The target is a MalQ N-terminal beta-sandwich domain-containing protein from Pasteurellaceae.

Target sequence, possibly a single domain of the protein: MKKSTQGRSLVPAQKTITHNQPLYIPLFLADPTQKKQVVWELAFEDGSRDSGKAKRNAINIPKGLPVGKHKFTIIAGEPLLSKGHKLYYCDLTVTP

Starting nanobody, numbered sequentially along the chain: EVQLVESGGGLVQAGDSLRLSCTASGRTSSIYGIAWFRQAPGKEREFVSVIDAFTGSTDYADSVRGRFSISADSAKNTVYLQMNSLKPEDTAVYYCAVSDDYSIRRWRKRSAYAHWGQGTQVTVSS

Modelled complex:
Amino acid sequence: MKKSTQGRSLVPAQKTITHNQPLYIPLFLADPTQKKQVVWELAFEDGSRDSGKAKRNAINIPKGLPVGKHKFTIIAGEPLLSKGHKLYYCDLTVTP
Amino acid sequence: EVQLVESGGGLVQAGDSLRLSCTASGRTSSIYGIAWFRQAPGKEREFVSVIDAFTGSTDYADSVRGRFSISADSAKNTVYLQMNSLKPEDTAVYYCAVSDDYSIRRWRKRSAYAHWGQGTQVTVSS
């Protein structure tokens, strides 16, 4: 079985959920001894934004996201202006 | 816990520049946003500027945009506020503060910040 050890993305490039589903992204961080943190941003179709911290093993944004096409970004790295952070992009579609 | 130490304040003339520094120590892994606030006599503490500790993105209060610049040196755990074209209305105690939350829209609000420095006085005479 091929693992997602490619290391290229923590999130699919595109994802579709319904308005009544949470946005749930399990996180499989490669190095448990590092002080890496994971944060996320949502840029909604209407121009508004939301952001937050990942929990230990997942991003879980509660159900009720607005219907539309949004930009979801995951940022992983060490806080305090780390130069080693990585960005992961997802085109998020929320349907009724 | 995080410790924050500000420096660089002083008495200057209108039109002058100053650079404030804020050095962080302790549990710096919990720092997500690093901001400057200021408090003039008789007024509430107000937002000046913030830098995102992950991306380096910056934001400014309208009253200082174009005159003040926030930057950081991660090797020194230090954030700077370069203040140019200073005006008497910039007179205040300037506070460094850190947020342990990544709710970026809240970063303009004092309530987003759990840890504060002691403040450094900036006085701008006419």

Nothing here was measured: all structures and effects on binding are computed predictions.

The first thing to know about Phe54Tyr, in the binder's CDR2, is that it is predicted to weaken the interaction. Phe54 lies against Gln37, Val39, Ile75, Gly77 and Pro79 of the target. Tyrosine adds a hydrogen bond to the Gly77 backbone but leaves Gln37, and the binder's Tyr102 loses its hydrogen bond to the target's Glu41. Fitting a hydroxyl into this largely nonpolar patch may cost more than the new bond returns.

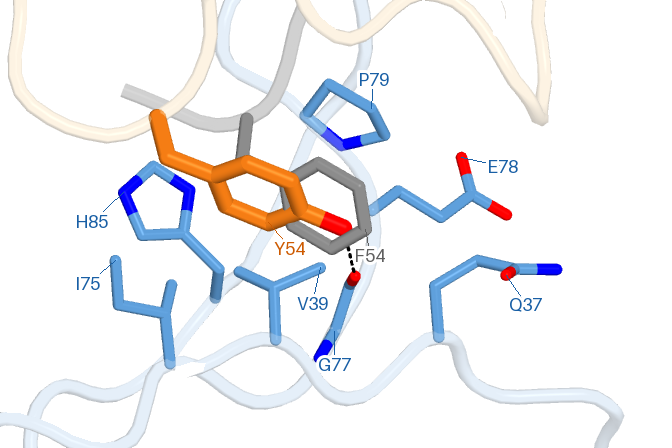
Phe54Tyr beside target residues Val39, Ile75 and Gly77, with the old side chain gray, the new one orange and the target's residues blue. Throughout, dashed lines are the polar contacts of just the one model drawn; some don't hold up in repeat predictions, and the text doesn't count them.

Combining Ser29Asn and Tyr32Arg in CDR1 with Phe54Tyr greatly reduces predicted affinity, leaving no reliable binding pose. Tyr32 had hydrogen-bonded to the target's Gln37 and rested against Val39 and Lys53. Arginine would bring a positive charge near that lysine, a plausible penalty, although its effect cannot be separated from those of the other mutations.

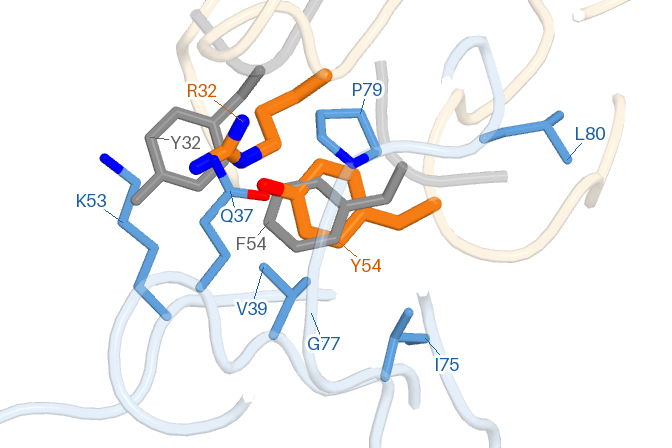
Phe54Tyr and Tyr32Arg with target residues Gln37, Val39 and Lys53.

The next variant pairs Ala53Gly with Phe54Met in CDR2, and predicted affinity improves. Gly53 gives up alanine's contacts with the target's Leu80 but keeps a backbone hydrogen bond to Leu81. Met54 still covers Val39, Ile75, Gly77 and Pro79, while the binder's Tyr32, Ile34 and Thr55 gain packing against target residues Pro79, Leu80 and Ile75, respectively. A more pliable loop and side chain may let these neighbors settle closer. Both mutations enter the parent sequence.

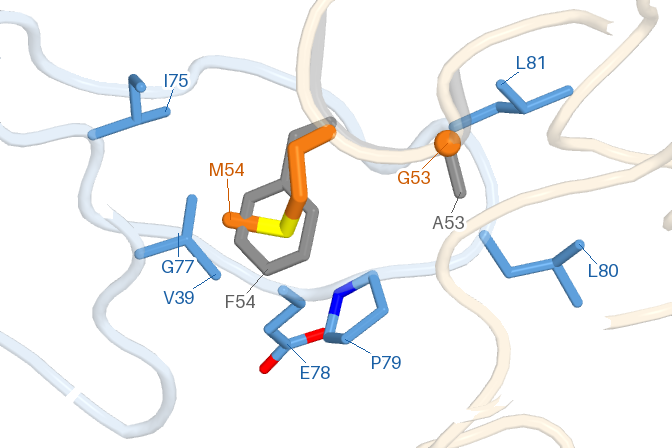
Phe54Met and Ala53Gly with target residues Val39, Ile75, Leu80 and Leu81.

What Asp101Ser does to predicted binding, relative to the parent sequence, is essentially nothing. This CDR3 aspartate only grazes the target's Lys53, and serine makes no persistent contact. Any attraction between the opposite charges seems to contribute little, and Asp101 stays.

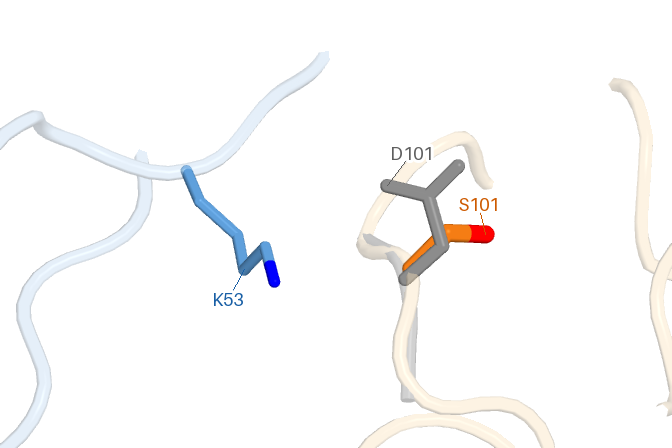
Asp101Ser near the target's Lys53.

The modeled complex suggests that Ser103Trp, also in CDR3, does not appreciably change binding. Serine brushes the target's Ser51, and the much larger tryptophan merely brushes Ser51 and Gly52. The ring apparently finds little surface to bury itself against, and it is not adopted.

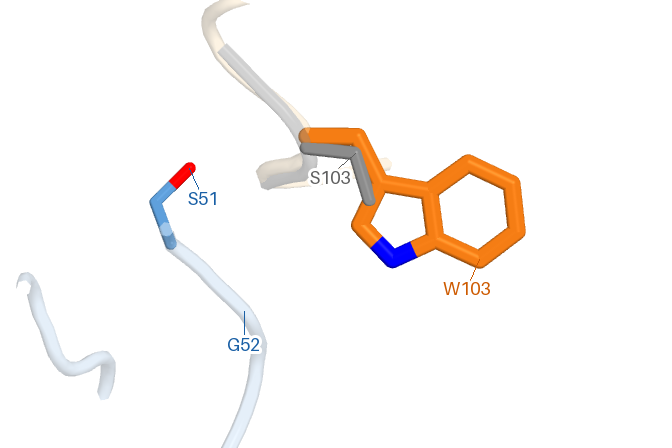
Ser103Trp near target residues Ser51 and Gly52.

It seems from the prediction that Tyr32Leu, when placed in the parent sequence, is favorable to binding. Leucine cannot make tyrosine's hydrogen bond to the target's Gln37, but it packs against that residue and Val39. The binder's Ser29 now forms a backbone hydrogen bond with Gln37, and Met54 gains contact with target residues Gln37 and Ala76. A compact hydrophobic side chain probably lets its neighbors fit better, and Leu32 is carried forward.

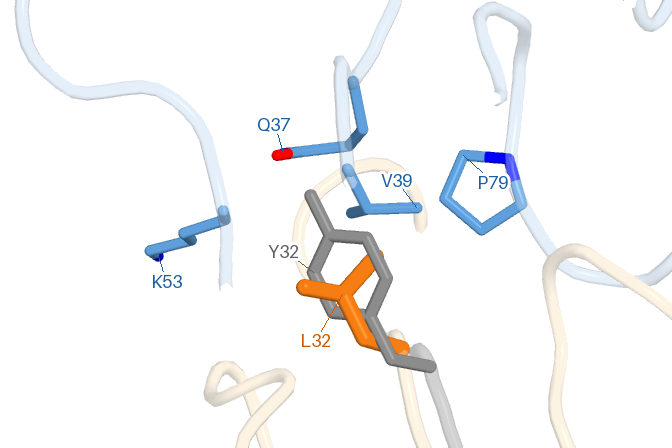
Tyr32Leu with target residues Gln37, Val39, Lys53 and Pro79.

The point to note about Met54Leu is that it weakens the predicted interaction. Leucine keeps most of methionine's contacts, trading the target's Ala76 for Glu78, and the binder's Thr55 and Tyr102 even gain some packing. The contacts do not clearly explain the loss, though an unbranched, flexible chain may follow this surface better. Met54 remains.

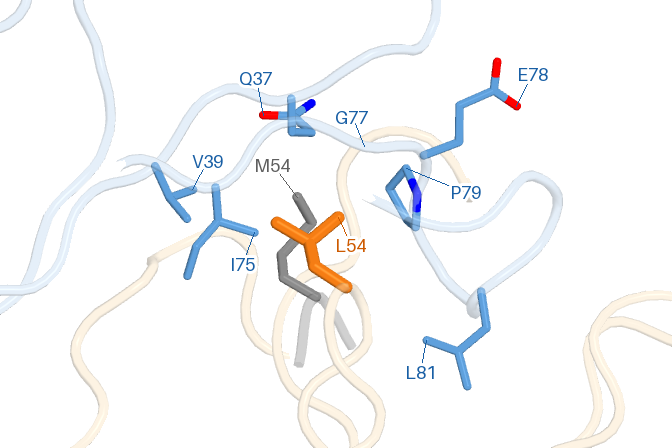
Met54Leu with target residues Val39, Ile75, Glu78 and Pro79.

Together, Gly53Met, Gly56Ile and Tyr102Ile sharply reduce predicted affinity, and no dependable pose emerges. Both CDR2 glycines lie by the target's Leu81, where bulky side chains could crowd the loop. In CDR3, Tyr102 had packed against target residues Val39, Ser51 and Gly52, with hydrogen bonds to Glu41 and the Ser51–Gly52 stretch. Isoleucine lacks both its flat ring and its hydroxyl, but any of these mutations could be responsible.

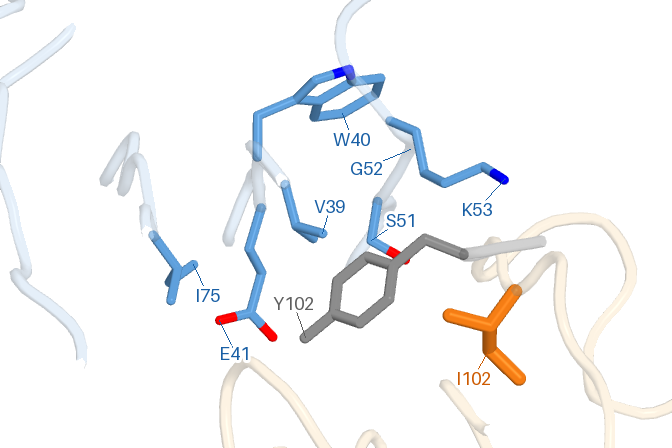
Tyr102Ile with target residues Val39, Glu41, Ser51 and Gly52.

With Ser29Asn and Asp100Val, predicted affinity is maintained. Binder position 29 keeps its backbone hydrogen bond to the target's Gln37, and position 100 keeps its own to Lys53. Bonds made through the main chain can survive a change of side chain, which probably explains the tolerance. Neither mutation is retained.

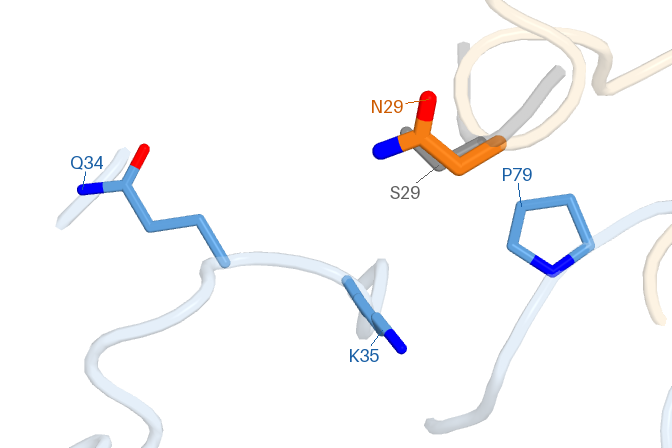
Ser29Asn near target residues Gln34, Lys35 and Pro79.

The effect of Ile31Ala with Tyr102Gly is a large drop in predicted binding, with no trustworthy pose. Alanine shortens a CDR1 side chain that rested on the target's Leu80. Glycine removes the ring covering the target's Val39 and may loosen the backbone that pairs with Gly52. The variant thus strips packing from separate sites, and their shares of the loss are unknown.

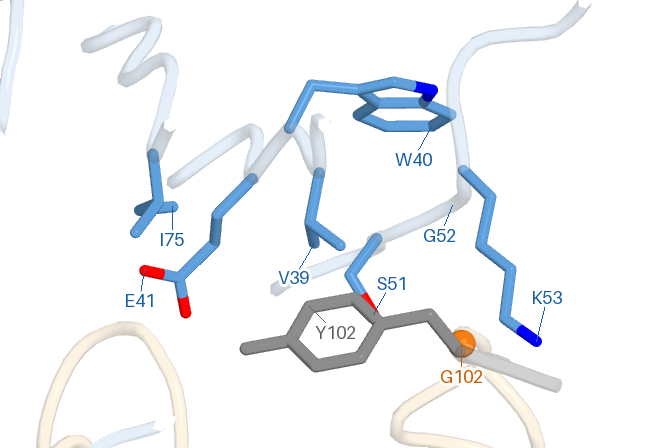
Tyr102Gly with target residues Val39, Glu41, Ser51 and Gly52.

Modeling suggests that Thr28Val leaves binding much as it is in the parent sequence. The two side chains are similar in shape, and each only skims the target's Pro79. Exchanging a hydroxyl for a methyl seems to matter little at this edge of CDR1, so threonine stays.

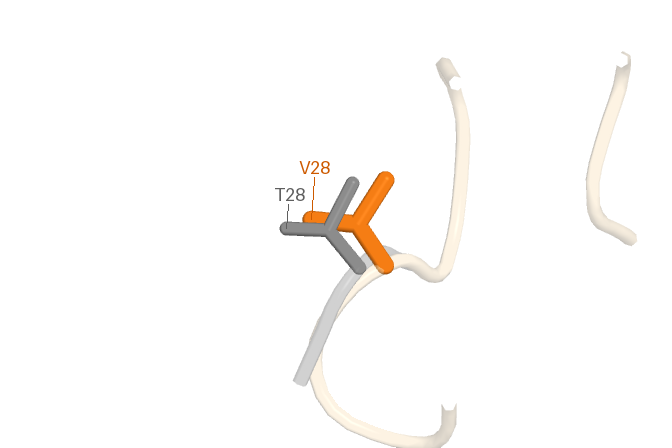
Thr28Val, with no target residue close enough to be drawn.

Arg105Asn, in CDR3, appears inconsequential for predicted binding. Arginine makes only glancing contact with the target's Arg49 and Asp50, and asparagine has no lasting contact. With both a like and an opposite charge nearby, arginine may offer little net benefit. The parent sequence is unchanged.

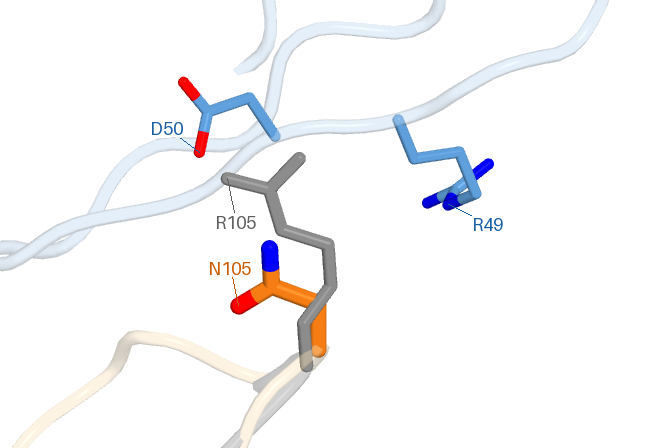
Arg105Asn near target residues Arg49 and Asp50.

The thing to know about Thr28Tyr with Ile51Val is that the pair is predicted to weaken the interaction. The binder's Thr28 and Ile51 lightly touched target residues Pro79 and Leu81, respectively, and neither replacement holds a contact. The backbone hydrogen bond from the binder's Ser29 to the target's Gln37 also disappears. The bulky tyrosine may shift CDR1, though the shortened side chain in CDR2 could also contribute.

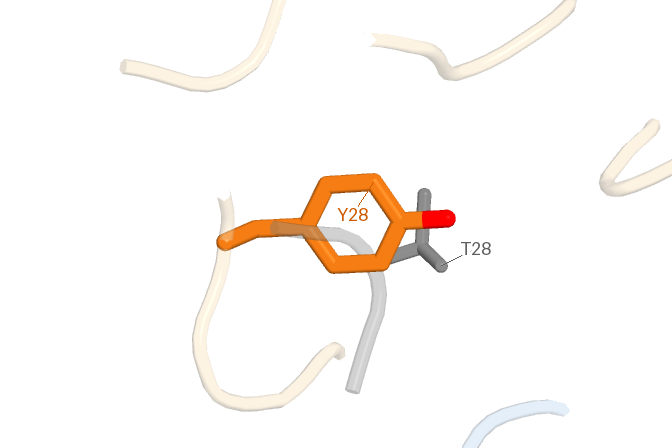
Thr28Tyr, with the old binder laid onto the new pose and no target residue close enough to be drawn.

The double mutation Ile31Pro and Tyr102Gly severely reduces predicted affinity, and the complex cannot be placed with confidence. Proline replaces the isoleucine that lay against the target's Leu80 and constrains the CDR1 backbone. The loss of the Tyr102 ring is shared with the Ile31Ala variant and could be a common cause, but both variants also alter position 31.

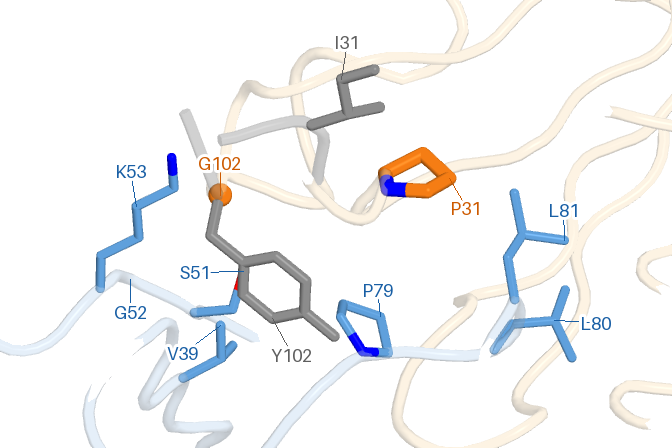
Tyr102Gly and Ile31Pro with target residues Val39, Ser51, Gly52 and Leu80.

When Thr28Val, Ile34Trp and Arg105Asn are introduced together, predicted affinity improves. Val28 makes no sustained contact, Trp34 takes over isoleucine's packing on the target's Leu80, and Asn105 now hydrogen-bonds to the backbone of Arg49. The binder's Gly53 and framework residues Ser74 and Asn77 lose some contacts with the target's Leu80–Leu81 loop. Thr28Val and Arg105Asn were each neutral alone, which points to the larger hydrophobic face of tryptophan or to a joint effect, but Ile34Trp is not tested by itself. All three join the parent sequence.

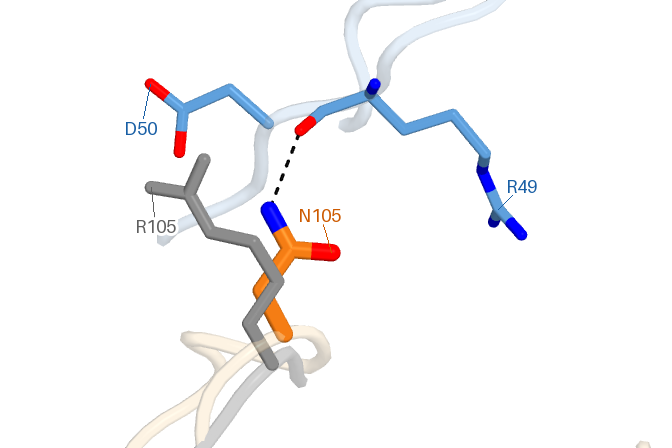
Arg105Asn with target residues Arg49 and Asp50.

What Tyr102Pro does to predicted binding is reduce it drastically, leaving no credible pose. As a single mutation, it shows that position 102 matters in its own right. Proline cannot reproduce tyrosine's packing or its hydrogen bond to the target's Glu41. It also lacks an amide hydrogen and restricts the main chain, which probably disrupts pairing with the target strand at Ser51 and Gly52.

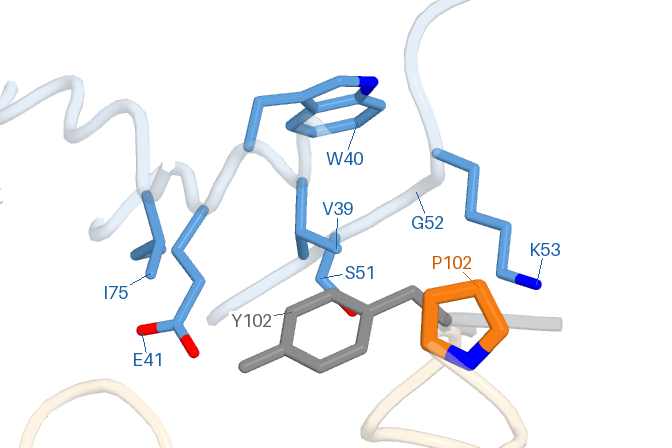
Tyr102Pro with target residues Val39, Glu41, Ser51 and Gly52.

The modeled complex suggests that Ser29Asn, Leu32Phe and Tyr102His together loosen binding greatly. Phe32 touches the same target residues as leucine, but Asn29 loses the backbone hydrogen bond to the target's Gln37, and Met54 leaves its Ala76. His102 keeps the backbone bonds to the target's Ser51 and Gly52 but forms no hydrogen bond with Glu41. Since Ser29Asn was tolerated earlier, the shorter reach of histidine and renewed bulk at position 32 are the likelier causes.

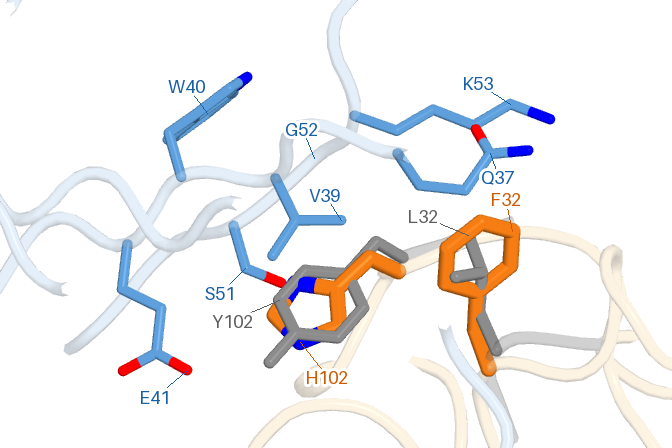
Tyr102His and Leu32Phe with target residues Gln37, Val39, Glu41 and Gly52.

Placed in the parent sequence, Asn105His seems to make little difference to predicted binding. Histidine gives up the hydrogen bond to the target's Arg49 backbone and only grazes Asp50, while the binder's Ser74 regains contact with the target's Leu81. The lost bond therefore appears dispensable, and Asn105 is kept.

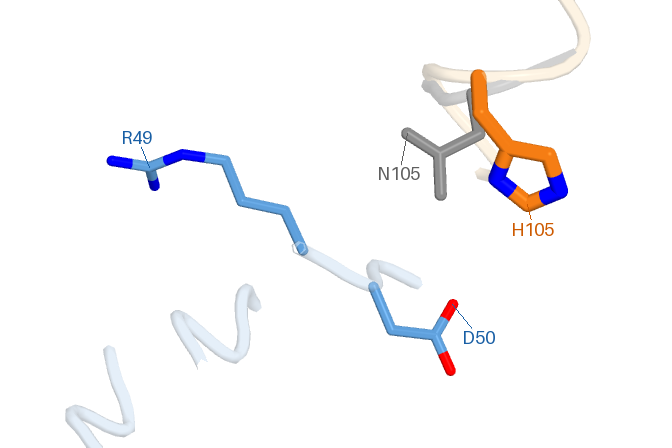
Asn105His near target residues Arg49 and Asp50.

The best design carries Thr28Val, Tyr32Leu, Ile34Trp, Ala53Gly, Phe54Met and Arg105Asn. It has a confidently modeled interface and is predicted to bind far better than the starting nanobody.

Final sequence: EVQLVESGGGLVQAGDSLRLSCTASGRVSSILGWAWFRQAPGKEREFVSVIDGMTGSTDYADSVRGRFSISADSAKNTVYLQMNSLKPEDTAVYYCAVSDDYSINRWRKRSAYAHWGQGTQVTVSS

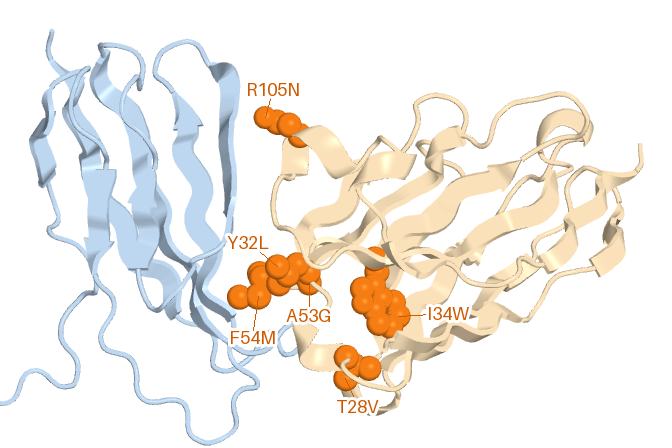
The whole final complex, with the target pale blue, the binder pale orange and the side chains that differ from the start as orange spheres.

Against this target, the predictions favor tyrosine at binder position 102, with its ring on the target's Val39, its hydroxyl reaching Glu41 and its backbone paired with Gly52. They favor flexible methionine at position 54, across the target's Ile75 to Pro79, and compact leucine at position 32, against Gln37 and Val39. The target's Leu80 is met by a hydrophobic side chain at binder position 34 and the backbone at 53, with tryptophan and glycine each favored as part of a combination. Binder positions 29 and 100 supply backbone hydrogen bonds and allow some side-chain variation, while 101, 103 and 105 tolerate the changes tried but gain nothing from them alone.

The predictions argue against replacing Tyr102, since every variant that does so fares far worse, and against tyrosine or leucine at position 54. On the weaker evidence of combined mutations, they also discourage a positive charge or an aromatic ring at position 32 and bulky side chains at 28, 53 and 56.